The target is the transcription regulator TrmB N-terminal domain-containing protein from the TACK group of archaea.

Target sequence: MVGTMNILSVALKLLGMGRGEERLARHIYRKCGCTVSEIEKELKISRRTIYKNLIKLVKVGIVRRIPSEVNGRLAYMYHPLSSKELADLIKSRLDEVLGREEDVDSGTG

Starting minibinder: ENEFDEFSSDLKKYGKMYLKKGGKLEDLVDIVKENFPDASDKFVDKQRKNLKKMLDKLKKLVTPGNIDKVLDKELKKFMKDFKKDYKEDQKENQ

Backbone model:
């Protein structure tokens, strides 16, 4: 019974995300998607702080950014990954850090 | 690099929506801030003015049959200046 939030915690630590990024990521995952306006209203964080932390999450791949229309207004929607997508992200990053164990050991020749 | 292409593509989608249904200029400015959070307030203010100029021009030029062609042309012009301005802005932050 491993929840997506537990996998998210692992990903956040592995990818070096700080408390600010973690707070946003947990909110996005709990809400199953948010706009910046919703994050600002619900967490009462300045937009400048939101922009800086959110772009880090998008760049490392923990959240997906989708062009959307919300209540007739133009906005990005920031979406969680699935549990499988998170696990795949963690595995991919570990493979990069460890230099791909298969390449090193599979050379039994 | 890749961020400019993604921004331009998103801006085209939002620009068409703005022209067809109306909208608020500040929503487009927010898209700039979301894509380029390291940009200075001065850069953002300049892009607000440039976006307004582009939208005002588009409102004069666009017809039901030419929206994609006109938008692509004007967006290409806008993005050329945008990239130049952003590179200058980032040099000051080094």
């Amino acid at each position: 019974m491993v929840g997506t939030m537990n996998i998210l915690s692992v990903a956040l630590k592995l990818l070096g995300m700080g408390r600010g990024e973690e707070r946003l990521a947990r909110h996005i995952y709990r809400k199953c998607g948010c706009t910046v306006s919703e994050i600002e209203k619900e967490l009462k964080i300045s937009r400048r702080t939101i922009y800086k932390n959110l772009i880090k999450l998008v760049k490392v791949g923990i959240v997906r950014r989708i062009p959307s229309e919300v209540n007739g207004r133009l906005a990005y929607m920031y979406h969680p990954l699935s549990s499988k997508e998170l696990a795949d992200l963690i595995k991919s990053r570990l493979d990069e850090v460890l230099g791909r164990e298969e390449d090193v050991d599979s050379g039994t020749g | 690099e890749n961020e400019f292409d993604e921004f331009s593509s998103d801006l085209k989608k939002y620009g068409k929506m703005y022209l067809k249904k109306g909208g608020k200029l500040e929503d487009l400015v927010d898209i700039v801030k979301e894509n380029f959070p390291d940009a200075s307030d001065k850069f953002v203010d300049k892009q607000r003015k440039n976006l307004k100029k582009m939208l005002d021009k588009l409102k004069k030029l666009v017809t039901p049959g030419n929206i994609d062609k006109v938008l692509d042309k004007e967006l290409k012009k806008f993005m050329k200046d945008f990239k130049k301005d952003y590179k200058e802005d980032q040099k000051e932050n080094q």

Every structure and outcome here is a computer prediction, and none has been checked by experiment.

Our first candidate changes the binder's glutamate 6 to lysine, methionine 17 to glutamine and glutamate 34 to methionine. Glu6 forms a salt bridge with the target's Arg65, and Met17 rests against its Glu69 and Leu74. Glu34 lies against the target's Val36, Tyr51 and Tyr76 and hydrogen-bonds to Tyr78. Predicted affinity falls sharply. Gln17 adds a hydrogen bond to Glu69, but the Arg65 bridge and the Tyr78 bond disappear, and either loss could contribute.

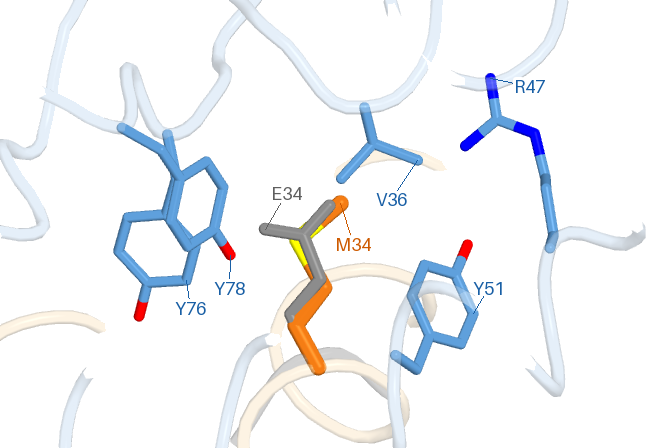
Glutamate 34 (gray) to methionine (orange), with the target's Val36, Tyr51, Tyr76 and Tyr78 in blue. Dashes in these pictures mark polar contacts in a single prediction; the text follows the consensus of the predictions, so the two can differ.

Next, in the binder's third helix, we change aspartate 41, which grazes the target's Arg48, to tryptophan. This candidate is predicted to bind more tightly and becomes the incumbent, our best design so far. Trp41 finds no lasting partner, and Glu6 loses its salt bridge, so the contacts don't explain the gain.

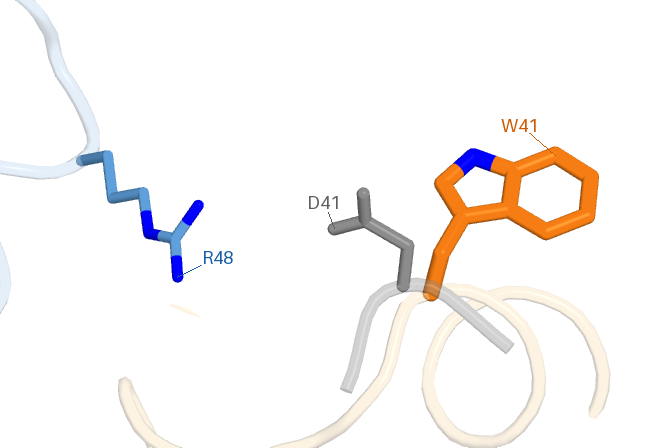
Aspartate 41 to tryptophan, with the target's Arg48.

Now we change lysine 24 to aspartate. This binder loop residue leans on the target's Arg73, putting like charges close together. Predicted affinity falls. Asp24 does form a salt bridge with Arg73, so pairing charges isn't enough here. Perhaps lysine's long chain suits the loop better.

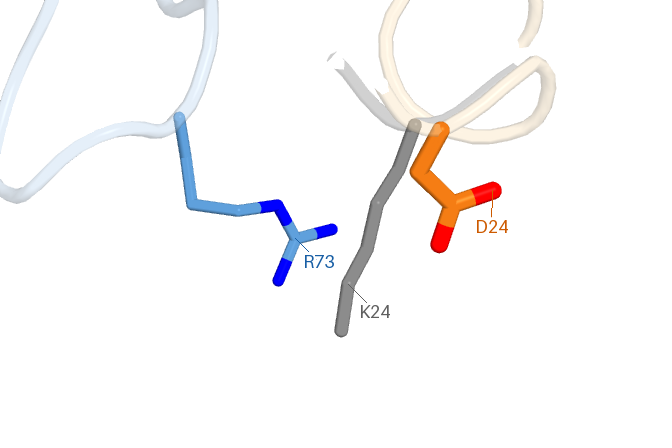
Lysine 24 to aspartate, with the target's Arg73.

In the binder's first helix, take glutamate 6 to arginine, aspartate 10 to tryptophan and methionine 17 to glutamine. Glu6 now just brushes the target's Arg65, Asp10 sits against its Pro67 and Tyr76, hydrogen-bonding to the latter, and Met17 touches Leu74. The candidate is predicted to bind far more weakly, with no reliable placement on the target. A bulky ring replacing a small acid is one suspect.

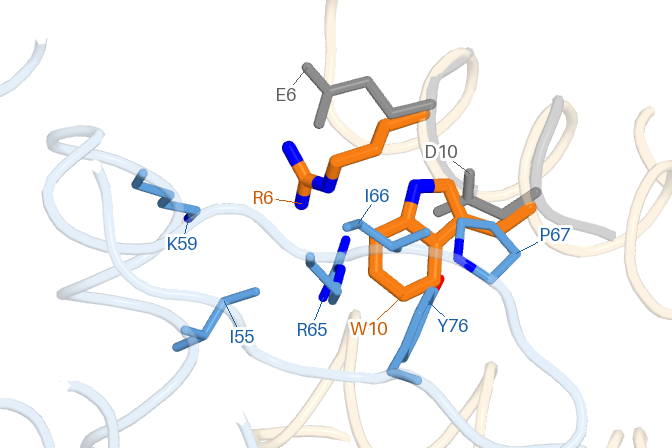
Aspartate 10 to tryptophan and glutamate 6 to arginine, overlaid on the earlier pose, with the target's Arg65, Pro67 and Tyr76.

What about aspartate 10 to asparagine alone, at that same contact with the target's Pro67 and Tyr76? Predicted affinity drops steeply. Asn10 keeps both the packing and the hydrogen bond, which suggests that the negative charge matters, perhaps because the target is rich in basic residues.

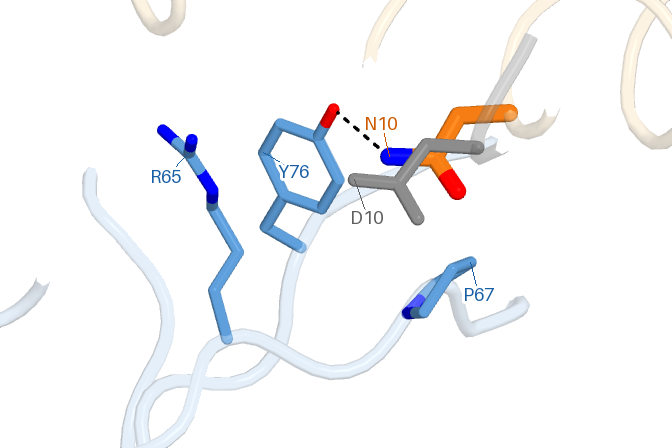
Aspartate 10 to asparagine, with the target's Arg65, Pro67 and Tyr76.

Here we change lysine 21 to glutamine, aspartate 27 to serine and aspartate 30 to glutamate. Lys21 pairs with the target's Glu69. In the binder's second helix, Asp27 bridges to the target's Arg73 and hydrogen-bonds to its Leu74 backbone, while Asp30 skims Arg47 and Tyr51. The result is much weaker predicted binding. Glu30 gains bonds to Arg47 and Tyr51, but Gln21 offers Glu69 only a hydrogen bond, and Ser27 hardly reaches the target. Those losses plausibly outweigh the gains.

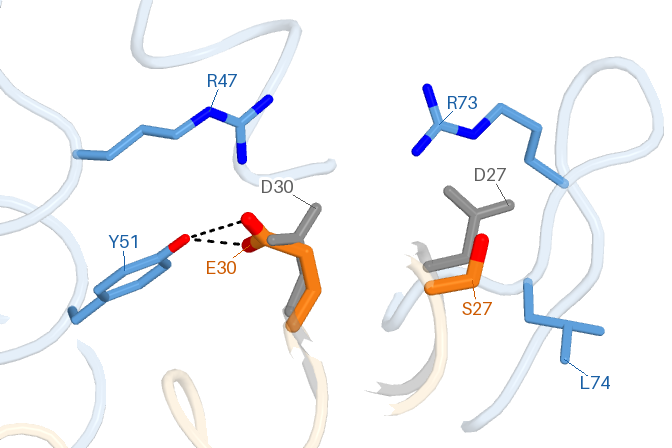
Aspartate 27 to serine and aspartate 30 to glutamate, with the target's Arg47, Tyr51, Arg73 and Leu74.

We then change lysine 21 to arginine and lysine 33 to arginine. The first pairs with the target's Glu69, and the second rests on its Tyr51. This candidate is predicted to bind more weakly. Both arginines keep those contacts, leaving no evident explanation.

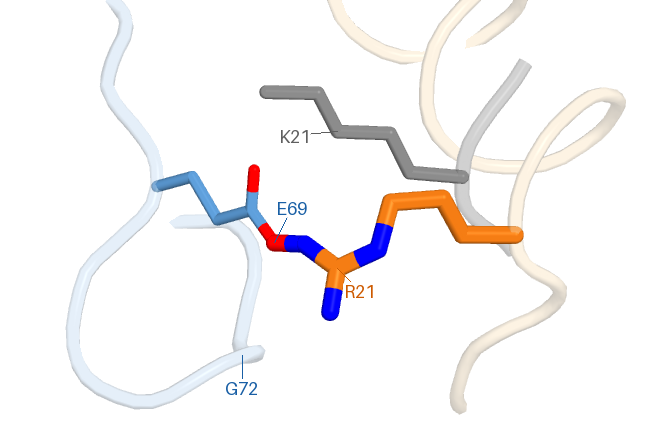
Lysine 21 to arginine, with the target's Glu69 and Gly72.

Consider leucine 28 to glutamine, where the binder's second helix lightly touches the target's Leu74. Predicted affinity falls a long way. Gln28 presses against Leu74, and contacts shift elsewhere: the binder's Asp30 gains bonds, while its Glu3 lets go of the target's Lys59. Leucine may be supporting the binder's own fold.

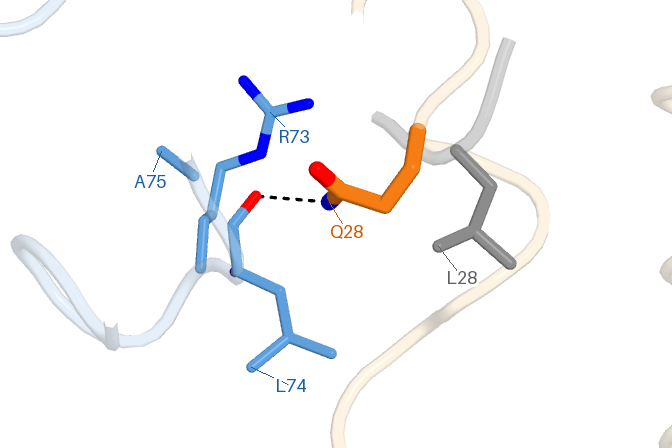
Leucine 28 to glutamine, with the target's Arg73, Leu74 and Ala75.

Back in the loop beside the target's Arg73, we try lysine 24 to proline. Weaker binding is predicted. Pro24 still touches Arg73, but the binder's Glu3 loses its bridge to Lys59. Neither replacement benefits overall from removing the positive charge, so that repulsion may cost little.

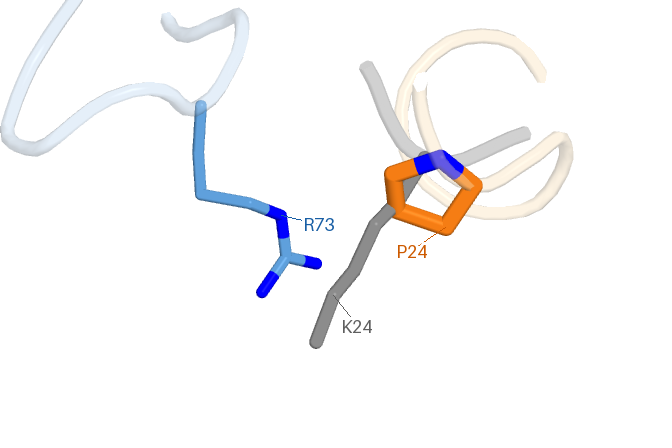
Lysine 24 to proline, with the target's Arg73.

This candidate combines glutamate 6 to glutamine, near the target's Arg65, with glutamate 34 to phenylalanine, in the pocket formed by its Val36, Tyr51, Tyr76 and Tyr78. Predicted affinity plunges, and the binder's position becomes uncertain. Phenylalanine cannot hydrogen-bond to Tyr78 and may crowd the pocket, though we can't separate the two changes.

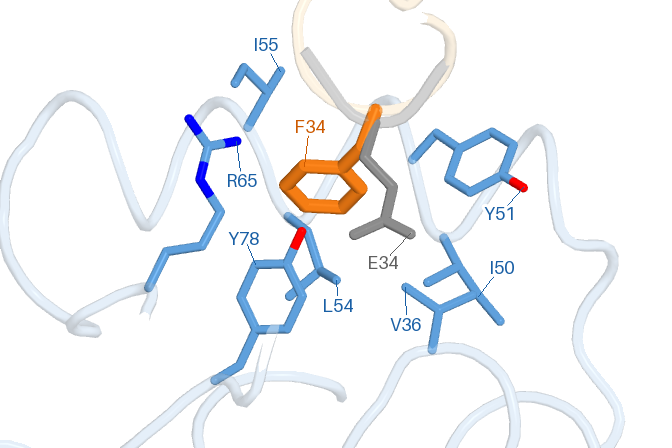
Glutamate 34 to phenylalanine, overlaid on the earlier pose, with the target's Val36, Tyr51 and Tyr78.

Now glutamate 34 to isoleucine goes into that pocket by itself. It is predicted to bind far more weakly, without a dependable pose. This isolates position 34: despite its aromatic walls, the pocket seems to need a polar tip that reaches the target's Tyr78.

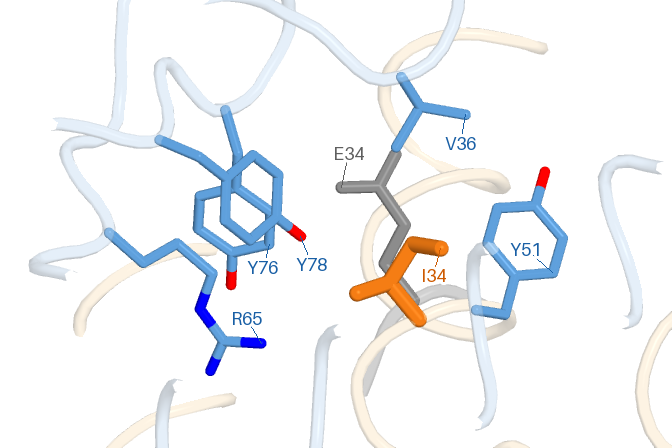
Glutamate 34 to isoleucine, overlaid on the earlier pose, with the target's Val36, Tyr51, Tyr76 and Tyr78.

Next come lysine 21 to glutamate, aspartate 27 to arginine and glutamate 34 to asparagine. The original residues bond to the target's Glu69, Arg73 and Tyr78, respectively. Predicted affinity falls heavily, and no convincing complex emerges. Both charge reversals would set like against like, and asparagine may be too short for Tyr78.

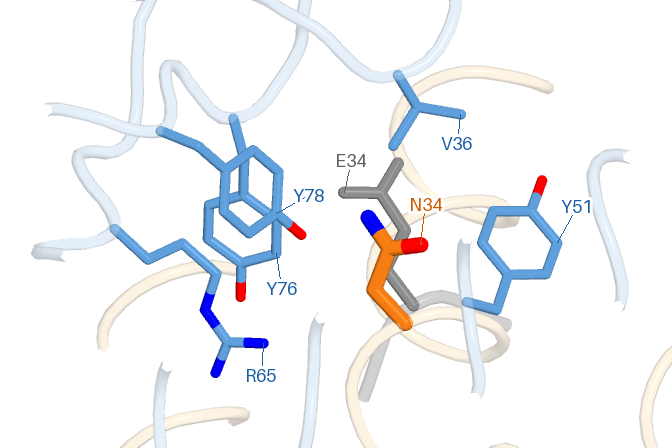
Glutamate 34 to asparagine, overlaid on the earlier pose, with the target's Val36, Tyr51, Tyr76 and Tyr78.

We turn to tyrosine 14 to arginine, with lysine 21 to glutamine. Tyr14 covers the target's Pro67, Leu74, Ala75 and Tyr76 and hydrogen-bonds to the backbone there, while Lys21 pairs with Glu69. The candidate is predicted to bind much more weakly and has no trustworthy pose. A charged, flexible chain probably fits this nonpolar patch poorly, though Lys21's charge is gone too.

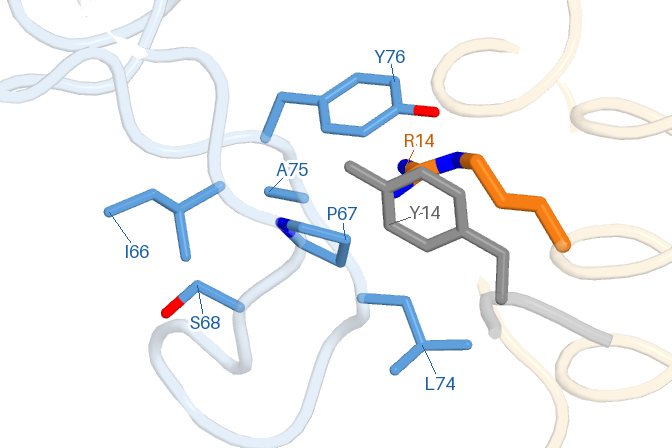
Tyrosine 14 to arginine, with the target's Pro67, Leu74, Ala75 and Tyr76.

Now take tyrosine 14 to phenylalanine, isoleucine 31 to phenylalanine and glutamate 34 to glutamine. Tyr14 covers that same patch, Ile31 touches the target's Tyr76, and Glu34 fills the pocket by Tyr78. Predicted affinity rises, and all three changes enter the incumbent. Phe14 keeps the packing without the backbone bonds, Phe31 meets Leu74 and Ala75, and Gln34 retains the Tyr78 bond. The binder's Asp30 also engages the target's Arg47 and Tyr51. We can't credit any one change, but position 14 apparently manages without a hydroxyl, and position 34 without a charge.

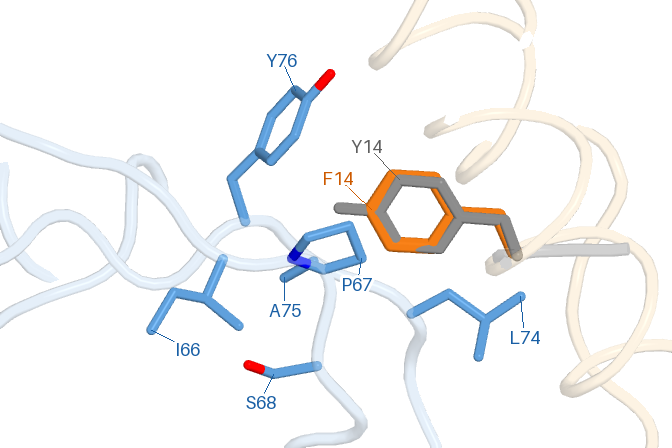
Tyrosine 14 to phenylalanine, with the target's Pro67, Leu74, Ala75 and Tyr76.

From there, we change phenylalanine 14 to asparagine, glutamine 34 to glutamate and tryptophan 41 to aspartate. Phe14 covers the nonpolar patch, Gln34 bonds to the target's Tyr78, and Trp41 has no consistent partner. A large fall in predicted affinity follows. Asn14 reaches only Leu74, Glu34 loses Val36, and several binder residues leave Pro67. Losing the ring is a likely cause, though two earlier changes are also undone.

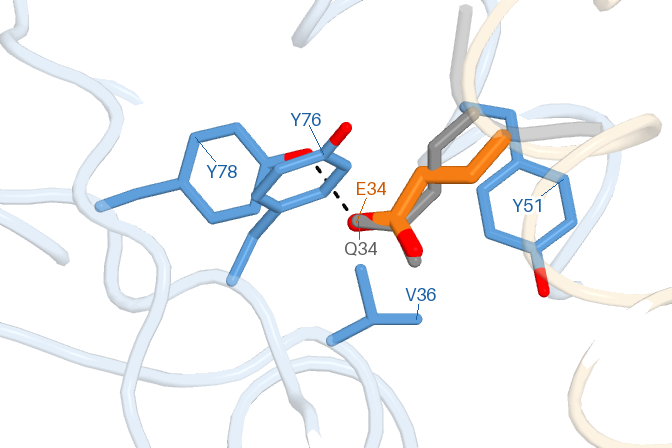
Glutamine 34 to glutamate, with the target's Val36, Tyr51, Tyr76 and Tyr78.

Here the changes are glutamate 3 to serine, phenylalanine 14 to tyrosine and leucine 28 to isoleucine. Glu3 bridges to the target's Lys59, Phe14 spans its Pro67 and Tyr76, and Leu28 grazes Leu74. This candidate is predicted to bind far more weakly. Ser3 and Ile28 lose steady contact, and Tyr14 touches only Leu74. Tyrosine fitted earlier designs, so its poor seating may reflect the changed surroundings.

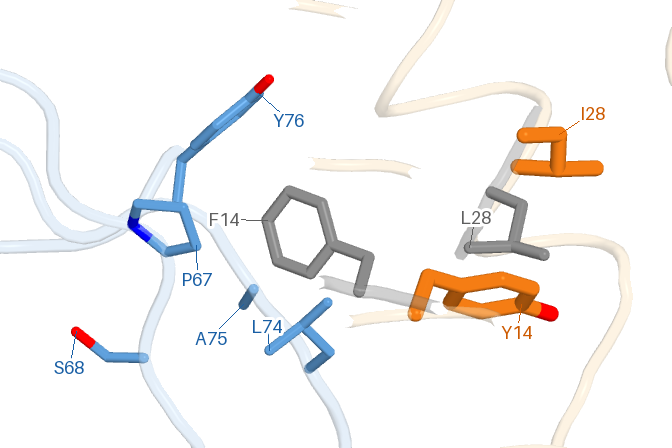
Phenylalanine 14 to tyrosine and leucine 28 to isoleucine, with the target's Pro67, Leu74 and Tyr76.

Then we try aspartate 10 to glutamate, methionine 17 to phenylalanine and phenylalanine 31 to glutamate. Asp10 bonds to the target's Tyr76, Met17 lies along its Pro67, Ser68 and Leu74, and Phe31 touches Leu74 and Ala75. Predicted affinity collapses, with no credible placement. Burying a charge at position 31 could be costly, as could enlarging the other two side chains.

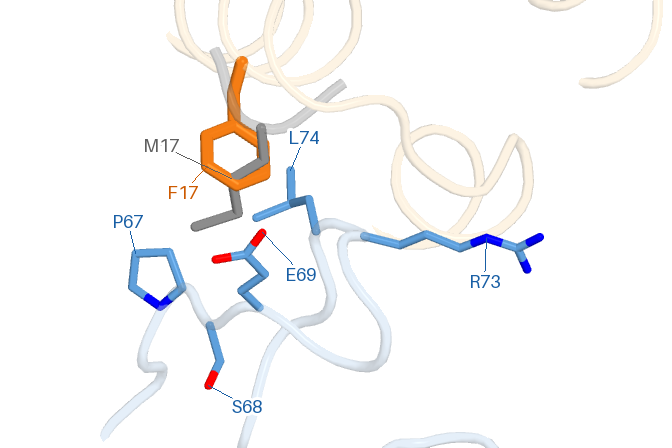
Methionine 17 to phenylalanine, with the target's Pro67, Ser68 and Leu74.

Another candidate pairs glutamate 3 to aspartate, at the bridge to the target's Lys59, with phenylalanine 31 to isoleucine, beside its Leu74 and Ala75. It is predicted to bind more tightly and takes over as the incumbent. Asp3 keeps the bridge, and Ile31 settles against Ala75 and Tyr76, although the binder's Lys21 loses its bridge to Glu69. Either shorter side chain might fit better.

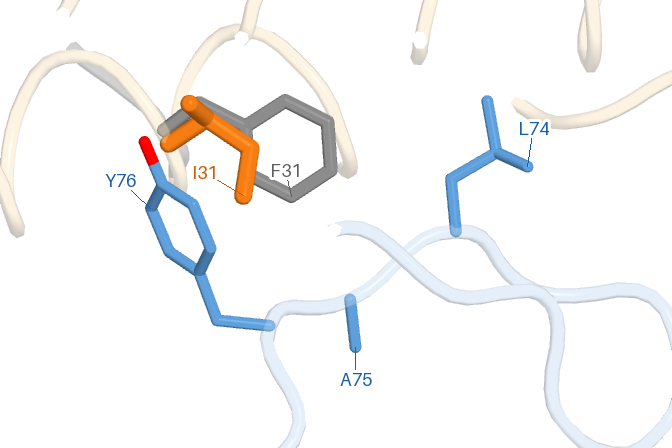
Phenylalanine 31 to isoleucine, with the target's Leu74, Ala75 and Tyr76.

We also change aspartate 38 to tyrosine, in a binder loop that brushes the target's Lys52. Predicted affinity is essentially unchanged, so the incumbent stays. Tyr38 lies against Lys52, but this peripheral contact apparently adds little.

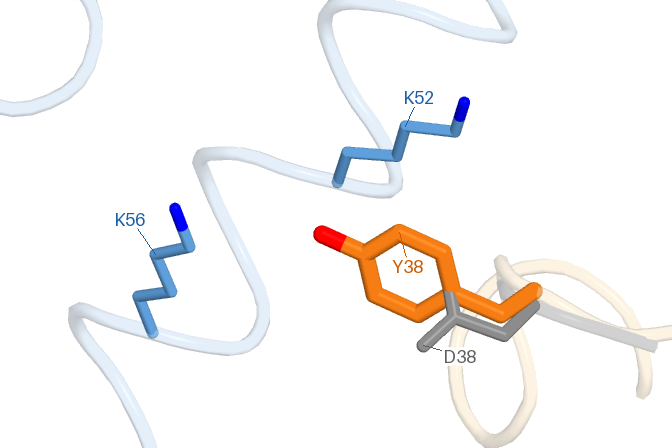
Aspartate 38 to tyrosine, with the target's Lys52 and Lys56.

Our best design therefore carries Asp3, Phe14, Gln34 and Trp41. It is predicted to bind far more tightly than the starting design, with a confidently modelled interface.

Final minibinder: ENDFDEFSSDLKKFGKMYLKKGGKLEDLVDIVKQNFPDASWKFVDKQRKNLKKMLDKLKKLVTPGNIDKVLDKELKKFMKDFKKDYKEDQKENQ

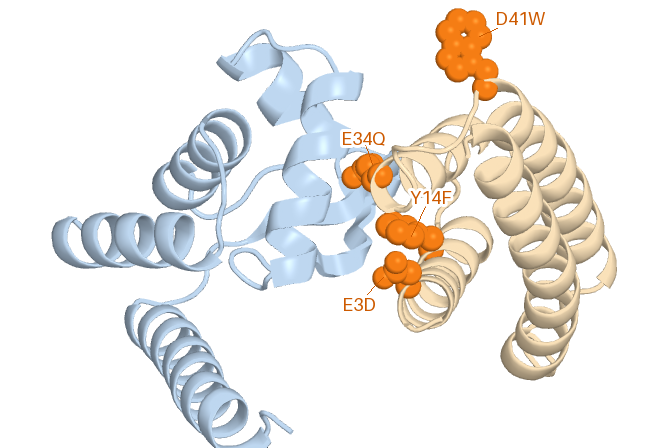
The final complex, with the target pale blue, the binder pale orange and side chains that differ from the start as orange spheres.

So what does this target want? The predictions favor nonpolar cover over its Pro67, Leu74, Ala75 and Tyr76, supplied by the binder's Phe14, Met17 and Ile31. They favor glutamine or glutamate at binder position 34, long enough to line the pocket and polar enough to bond to the target's Tyr78. Around that core, the best design uses aspartates: Asp10 for the target's Tyr76, Asp3 for Lys59, Asp27 for Arg73 and Asp30 for Arg47 and Tyr51.

The predictions also favor keeping the binder's Lys24, Leu28 and Trp41, for reasons the contacts leave unclear. They argue against neutralizing Asp10 or putting a nonpolar side chain at position 34. Less firmly, since these changes came in groups, they argue against removing the ring at position 14 or reversing the charges at 21 and 27.